Side chains at the interface of a nanobody and a ubiquitin-like protein

We start with a nanobody of 117 residues, sitting against a mixed surface of loops, helices and strands and reaching over its target's C-terminal tail. That target is a ubiquitin-like domain-containing protein from Stramenopiles. Every structure and effect on binding here comes from computer prediction, not from the bench.

The target sequence is: MQNHSQLRSTMSDETPNDAANAGGEKKAEAITIRVKDQSGEETFFKVKPNTKMEKIFSAYAQRKGVPVSALRFLLDGTRISGDQTPKMLELEDQDQIDCALEQVGGF

The starting binder is: QLQLVESGGGLVQAGGSLRLSCTASGSANIMGWFRQGPGKEREFVAYIFVGAGSTYYADSVKGRFTISRDNAKNTLYLQMNSLKSEDTAVYYCAALYEDNGKLYAVWGKGTRVTVSS

The predicted pose of the binder on its target:
């Protein structure tokens, strides 16, 4: 039978093929998500569809040198939550998410 | 609490240049400039991610203003070139920083820039 359950770390592309099955099953394939900031700069993340978006958000914030709480992430103008997954958001390979500063104290 | 002190404001002729400074008493994650012109609401000018160095500008100043930072001095700069009368405002330094898991915004007292025609 197929083994479909496995979430992987979202910080970077994991290495190798993770499923061992016989008889005609498919593994959940990683997709690339593009995070675009207010300057238009893009950062790419390769994640499995069941990975929590929080992993992407945290990795992105770390690259920018800011706490994740300073950032908000949008799909088609609608704020998305770290508890959601690419599968829940119906994200496809090469889909874009926007990143903007969180609104704090008039900033 | 983080403190911000601006300097460098003054009177300048249209077409001229001015550099603002903002010295921070400690580290911040994001720093920026805002301004408030006479009878107007405060508006965003520019910000910088202190760690990554990425910068962002309001459309009205893009190409004329440059935000930069001297990390060793904890000092933020705004180089303002090709100044216009519309740039007349009180300019505020602002910062976002995290302390004990909470995010705070802090504001300087402002420095006045007057652009004469």
């Amino acid at each position: 039978m197929q083994n479909h359950s496995q979430l992987r770390s979202t910080m970077s592309d994991e290495t190798p093929n993770d499923a061992a099955n016989a008889g005609g099953e498919k593994k959940a394939e990683a997709i690339t998500i593009r995070v675009k900031d207010q300057s238009g700069e893009e950062t790419f993340f390769k994640v499995k569809p069941n990975t929590k978006m929080e992993k992407i958000f945290s990795a992105y914030a770390q690259r920018k040198g800011v706490p994740v709480s300073a950032l908000r992430f949008l799909l088609d103008g609608t704020r998305i939550s770290g508890d959601q997954t690419p599968k829940m958001l119906e994200l496809e390979d090469q889909d874009q998410i926007d990143c903007a500063l969180e609104q704090v104290g008039g900033f | 609490q983080l403190q911000l002190v601006e300097s460098g404001g003054g009177l300048v002729q249209a077409g001229g240049s001015l550099r603002l400074s903002c010295t921070a008493s400690g580290s911040a994650n994001i720093m920026g400039w805002f301004r408030q012109g006479p009878g107007k609401e405060r508006e965003f000018v520019a910000y910088i991610f202190v760690g990554a160095g990425s910068t962002y500008y309001a459309d009205s100043v893009k190409g004329r203003f440059t935000i930069s930072r001297d990390n060793a001095k904890n000092t933020l700069y705004l180089q303002m070139n090709s100044l216009k009368s519309e740039d007349t405002a009180v300019y505020y330094c602002a910062a976002l920083y995290e302390d004990n898991g909470k995010l705070y915004a802090v504001w300087g007292k402002g420095t006045r820039v007057t652009v004469s025609s």

Numbering runs sequentially along each chain, not by an antibody scheme. Binder Ile30, Phe34, Ala94 and Leu96 gather around the target's terminal Phe107, while binder Trp107 hydrogen bonds to the backbone of target Gly105. Binder Ile30, Tyr47 and Phe49 meet target Leu101. On the polar side, binder Tyr47 and Tyr56 hydrogen bond to target Gln38 and Asp37, respectively. Each round edits the running best, which at first is this binder.

Round one is p.Asn29Tyr, where the asparagine rests against target Pro67. This edit is predicted to impair binding severely, so we keep the start. The variant has no reliable pose to inspect, but a rigid aromatic ring may fit poorly beside this target loop.

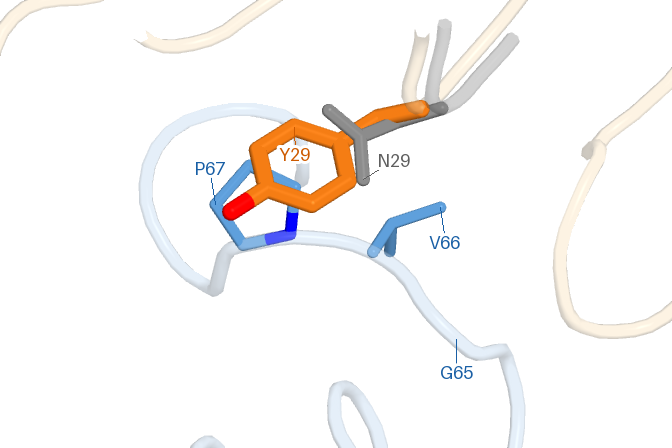
The p.Asn29Tyr edit beside target Gly65, Val66 and Pro67, with the old side chain gray, the new one orange and target residues blue. Here and below, any dashes link polar atoms that lie close in one sampled model; the text follows the consensus of the predictions, so the two can differ.

Round two, p.Leu96Val, shortens a side chain that touches target Val104 and Phe107. In this variant the predicted interaction is strengthened, and it becomes the running best. Valine keeps both partners, while binder Tyr47 gains packing against target Gln38 and Phe107, and binder Phe49 reaches target Leu71. Perhaps the smaller hydrophobe lets the surrounding surfaces settle together.

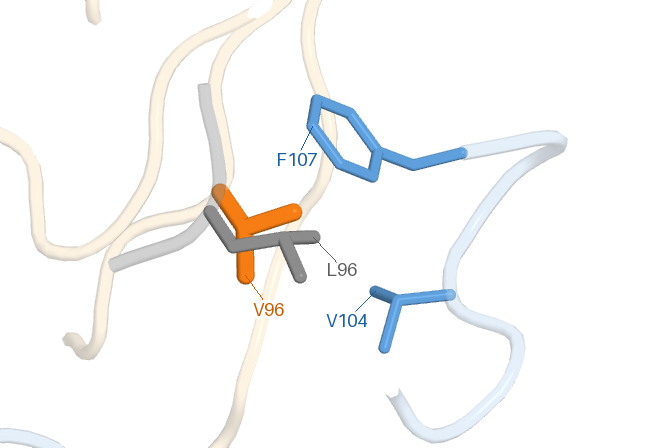
The p.Leu96Val edit with target Val104 and Phe107.

Round three pairs p.Val96Leu with p.Ala105Ser. The valine meets target Val104 and Phe107, and the alanine meets target Val104 and Gly105. This binder is predicted to underperform the running best by a wide margin. New hydrogen bonds link binder Ser105, Ala52 and Glu98 to target Gly105, Lys64 and Ser69, respectively. However, binder Tyr47 loses target Phe107, and binder Leu103 loses target Ser69. The added bonds apparently do not make up for the altered packing, though this round cannot separate the edits.

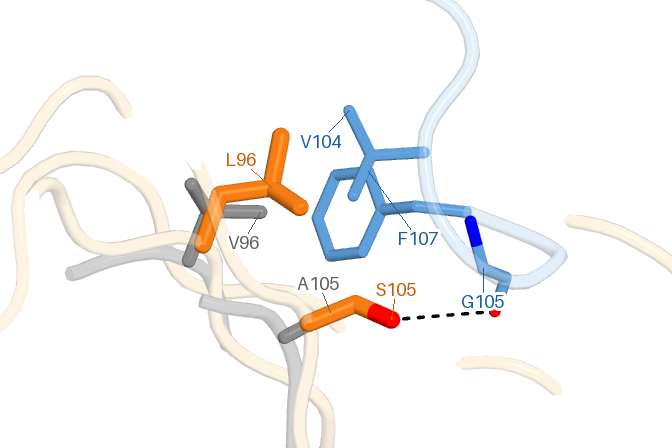
The p.Ala105Ser and p.Val96Leu edits with target Val104, Gly105 and Phe107.

Round four is p.Tyr104Gln, at a tyrosine that only grazes target Val104. The edit is predicted to improve binding, and we carry it forward alongside binder Val96. Glutamine is just as marginal a contact, and binder Glu98 stops packing against target Pro67. The contacts do not explain this gain.

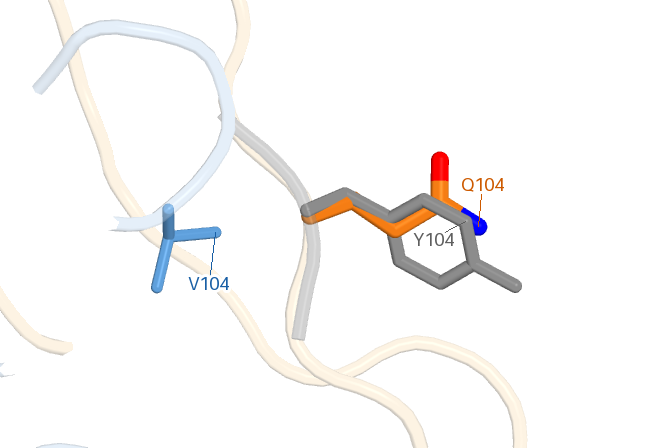
The p.Tyr104Gln edit beside target Val104.

Round five combines p.Gly32Ala and p.Leu103Ile. The glycine scarcely reaches target Phe107, while the leucine spans target Pro67, Ser69, Ala70 and Val104. Here the modelled interaction is greatly weakened. The new alanine presses on target Phe107, but the isoleucine misses target Ala70. Binder Tyr47 also loses target Phe107, and binder Val96 loses target Val104. The added methyl may displace the tail, or isoleucine's earlier branching may spoil the fit.

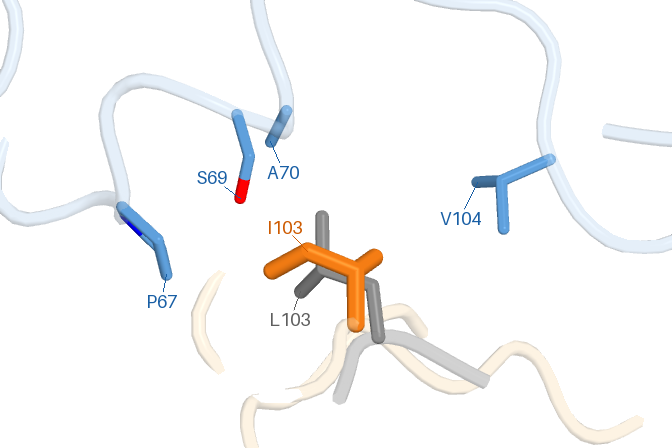
The p.Leu103Ile edit with target Pro67, Ser69, Ala70 and Val104.

Round six brings p.Met31Thr and p.Leu103Ser, changing that same leucine and a methionine at the fringe of target Phe107. The binder is expected to fall far short of the running best, and no dependable pose emerges. Serine is plausibly too short and polar to cover leucine's largely nonpolar patch, although the threonine could also contribute.

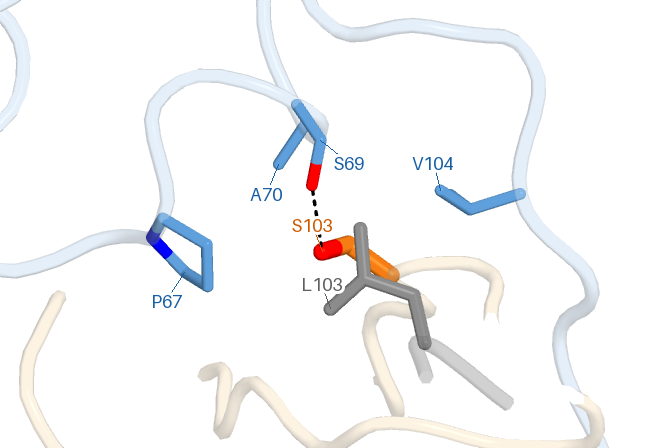
The p.Leu103Ser edit with target Pro67, Ser69, Ala70 and Val104.

Round seven is p.Met31Arg with p.Thr55Ala. The old residues only brush target Phe107 and Ser39, respectively. The pair is expected to impair binding severely. The variant cannot be placed with confidence, and such faint contacts explain little. One possibility is that the methionine supports the nanobody's own fold, where a charge would be costly.

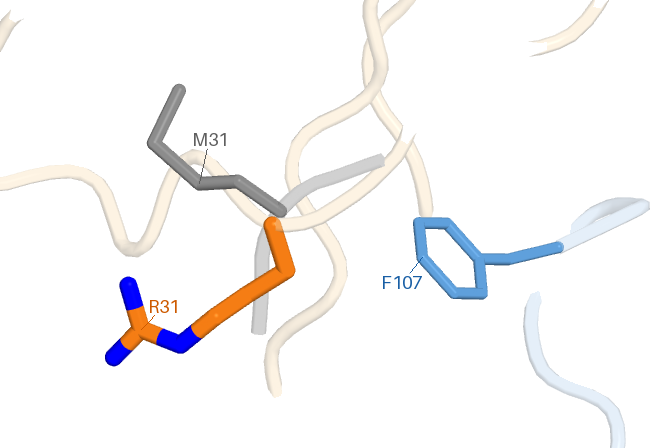
The p.Met31Arg edit near target Phe107, with the variant laid onto the earlier design's pose.

Round eight makes p.Ile30Thr and p.Phe49His. The isoleucine touches target Val66, Leu101 and Phe107, and the phenylalanine touches target Lys64, Val66, Leu71 and Leu101. In this variant the computed interaction is much weaker, and its geometry is uncertain. Both edits put polar groups against a mostly hydrophobic surface, so either or both could be responsible.

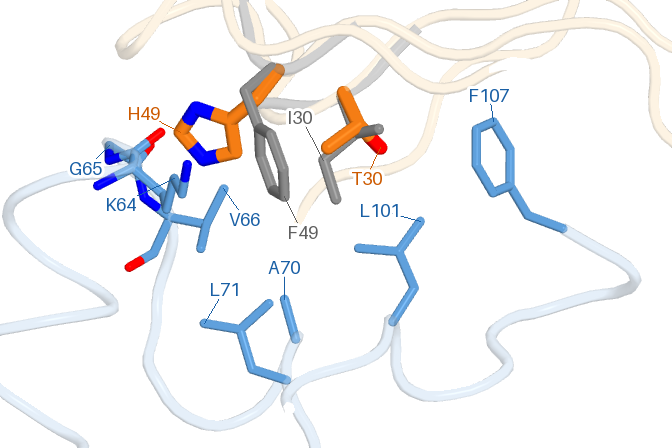
The p.Phe49His and p.Ile30Thr edits, overlaid on the earlier pose, near target Lys64, Val66, Leu71, Leu101 and Phe107.

Round nine, p.Ile30Asp with p.Ala95Met, changes that isoleucine again, plus an alanine that hardly meets target Phe107. This binder is predicted to trail the running best badly, with no trustworthy pose. Burying aspartate's charge among hydrophobic groups is a likely cost, though methionine's bulk may matter too.

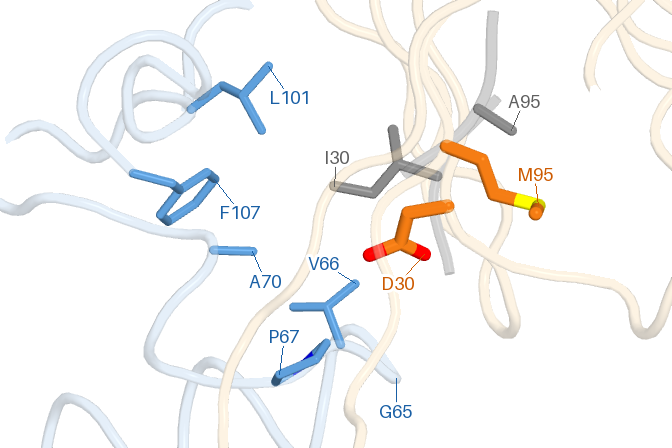
The p.Ile30Asp and p.Ala95Met edits near target Val66, Pro67, Leu101 and Phe107.

Round ten applies p.Asn29Tyr to a binder that now carries Val96 and Gln104, and whose asparagine only skims target Gly65, Val66 and Pro67. The edit causes a large loss of predicted binding. Again no convincing pose appears. The same result in two backgrounds suggests that tyrosine itself suits this position poorly.

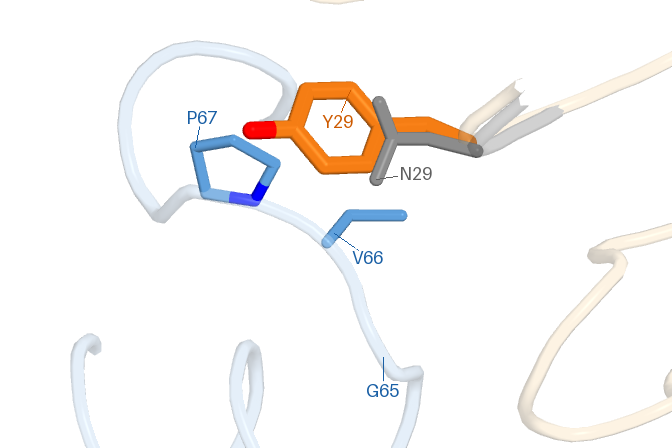
The p.Asn29Tyr edit, overlaid on the earlier pose, beside target Gly65, Val66 and Pro67.

Round eleven is p.Glu98Ser with p.Gly101Leu. The glutamate lightly touches target Pro67, and the glycine has no consistent partner. The predicted interaction is roughly preserved, and the running best stands. Neither new residue makes lasting contact with the target, which may be why such different side chains are tolerated.

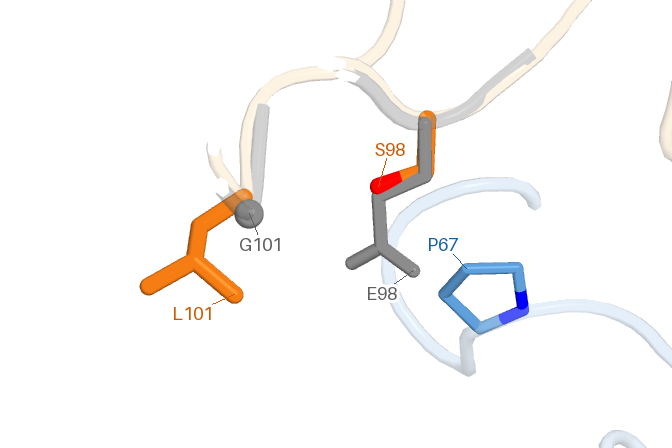
The p.Glu98Ser and p.Gly101Leu edits with target Pro67.

Round twelve takes p.Val96Leu alone, at the valine lying against target Val104 and Phe107. The binder is predicted to perform far below the running best. Leucine keeps both partners and binder Glu98 regains target Pro67, but binder Leu103 loses target Ser69, as in round three. One extra carbon seems enough to shift the neighbouring packing. This edit could therefore account for round three's loss without any harm from the serine.

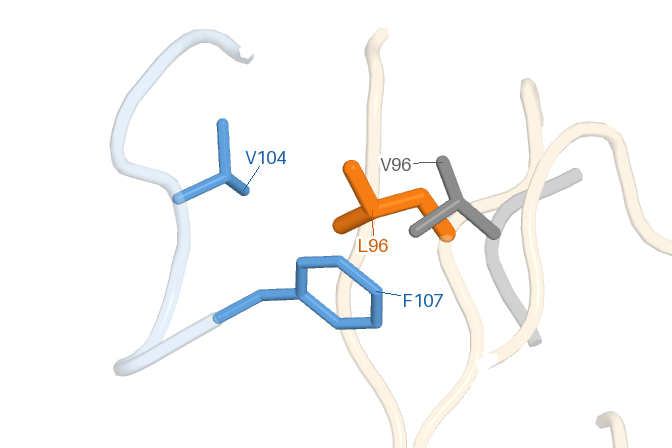
The p.Val96Leu edit with target Val104 and Phe107.

Round thirteen, p.Ile30Val, trims the side chain that meets target Val66, Leu101 and Phe107. It is expected to make little difference to binding, so isoleucine stays. Valine holds target Leu101 and Phe107 but gives up target Val66, and binder Val96 loses target Val104. Set beside the threonine and aspartate variants, this suggests that hydrophobic character matters more than exact length, although both of those carry a second edit.

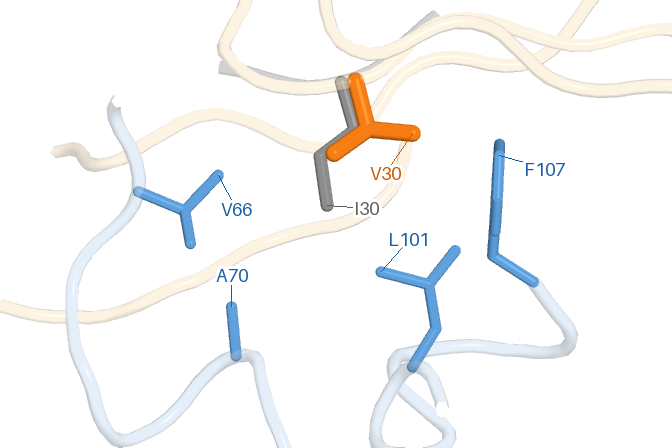
The p.Ile30Val edit with target Val66, Ala70, Leu101 and Phe107.

Round fourteen joins p.Asn29Arg and p.Ser54Phe. The asparagine skirts target Gly65 through Pro67, and the serine hydrogen bonds to target Lys64. The modelled interaction is strengthened, and both edits enter the running best. Arginine lies against target Pro67 and phenylalanine against target Lys64, while binder Ile30 loses target Leu101 and binder Phe49 loses target Leu71. Flexible arginine may fit where tyrosine cannot, and the phenyl ring may suit lysine's hydrocarbon stem. We cannot credit either edit alone.

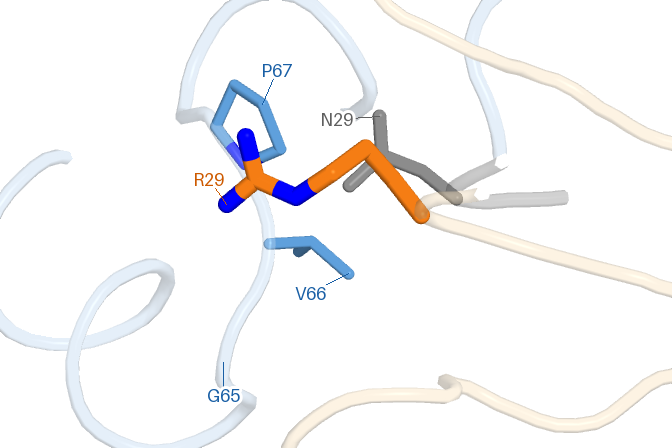
The p.Asn29Arg edit beside target Gly65, Val66 and Pro67.

Round fifteen is p.Phe54Arg, replacing the ring that rests on target Lys64. This binder is expected to underperform the running best heavily, and its placement is unresolved. Charge repulsion is a reasonable guess: serine can hydrogen bond to that lysine and phenylalanine can lie along it, but arginine sets one positive charge beside another.

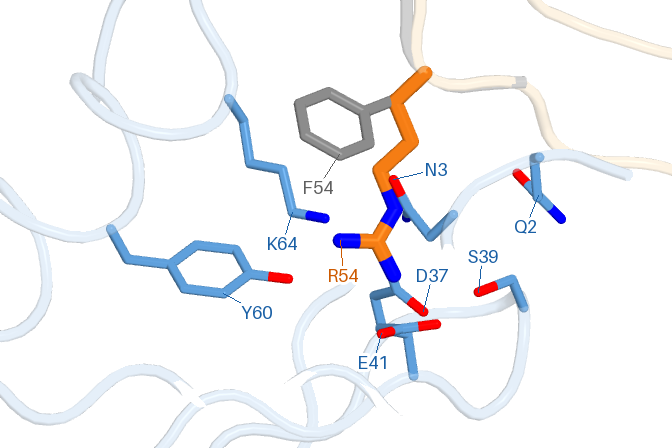
The p.Phe54Arg edit, overlaid on the earlier pose, near target Asp37, Ser39, Glu41, Tyr60 and Lys64.

Round sixteen is p.Tyr47Leu. The tyrosine hydrogen bonds to target Gln38 and nestles against it and target Leu101 and Phe107. The edit is predicted to impair binding severely, and we keep tyrosine. There is no reliable pose, but leucine lacks both the hydroxyl and the broad ring, so it presumably cannot bridge these polar and nonpolar partners.

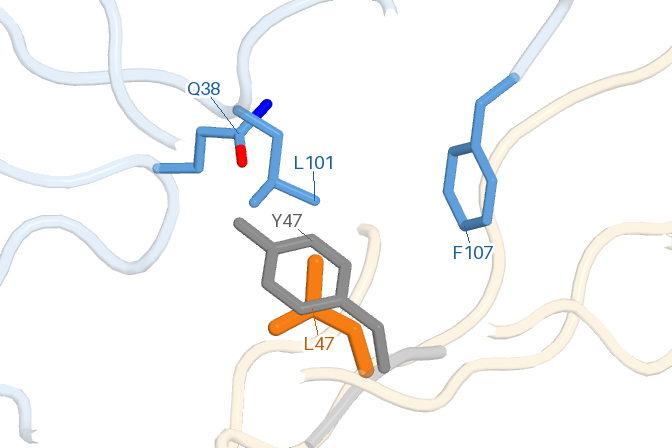
The p.Tyr47Leu edit with target Gln38, Leu101 and Phe107.

The best design overall is thus the one from round fourteen, carrying p.Asn29Arg, p.Ser54Phe, p.Leu96Val and p.Tyr104Gln. It is predicted to bind far better than the start, with a confidently modelled interface.

Its sequence is: QLQLVESGGGLVQAGGSLRLSCTASGSARIMGWFRQGPGKEREFVAYIFVGAGFTYYADSVKGRFTISRDNAKNTLYLQMNSLKSEDTAVYYCAAVYEDNGKLQAVWGKGTRVTVSS

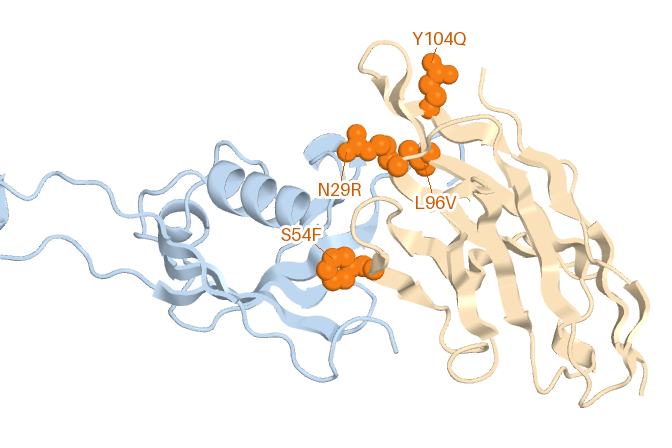
The whole final complex, with the target pale blue, the binder pale orange and side chains that differ from the start as orange spheres.

So what does this target want? The predictions favor a closely fitted hydrophobic pocket for target Phe107, made from binder Ile30, Phe34, Tyr47, Ala94, Val96 and Trp107. Within the binder, they prefer valine to leucine at 96, accept isoleucine or valine at 30, and favor tyrosine over leucine at 47. The best design also keeps binder Phe49 and Leu103 on the neighbouring, largely nonpolar surfaces, and the hydrogen bonds from binder Tyr56 and Trp107 to target Asp37 and the backbone of target Gly105.

Around that core, the predictions favor binder Arg29 and Phe54 as a pair, against target Pro67 and Lys64, and glutamine over tyrosine at binder position 104. Binder positions 98 and 101 appear permissive. In the binder, the predictions argue against tyrosine at 29 and arginine at 54. Less certainly, because the evidence comes from paired edits, they also discourage polar side chains at 30, 49 and 103, isoleucine at 103, replacing Met31, and added bulk at 32 or 95.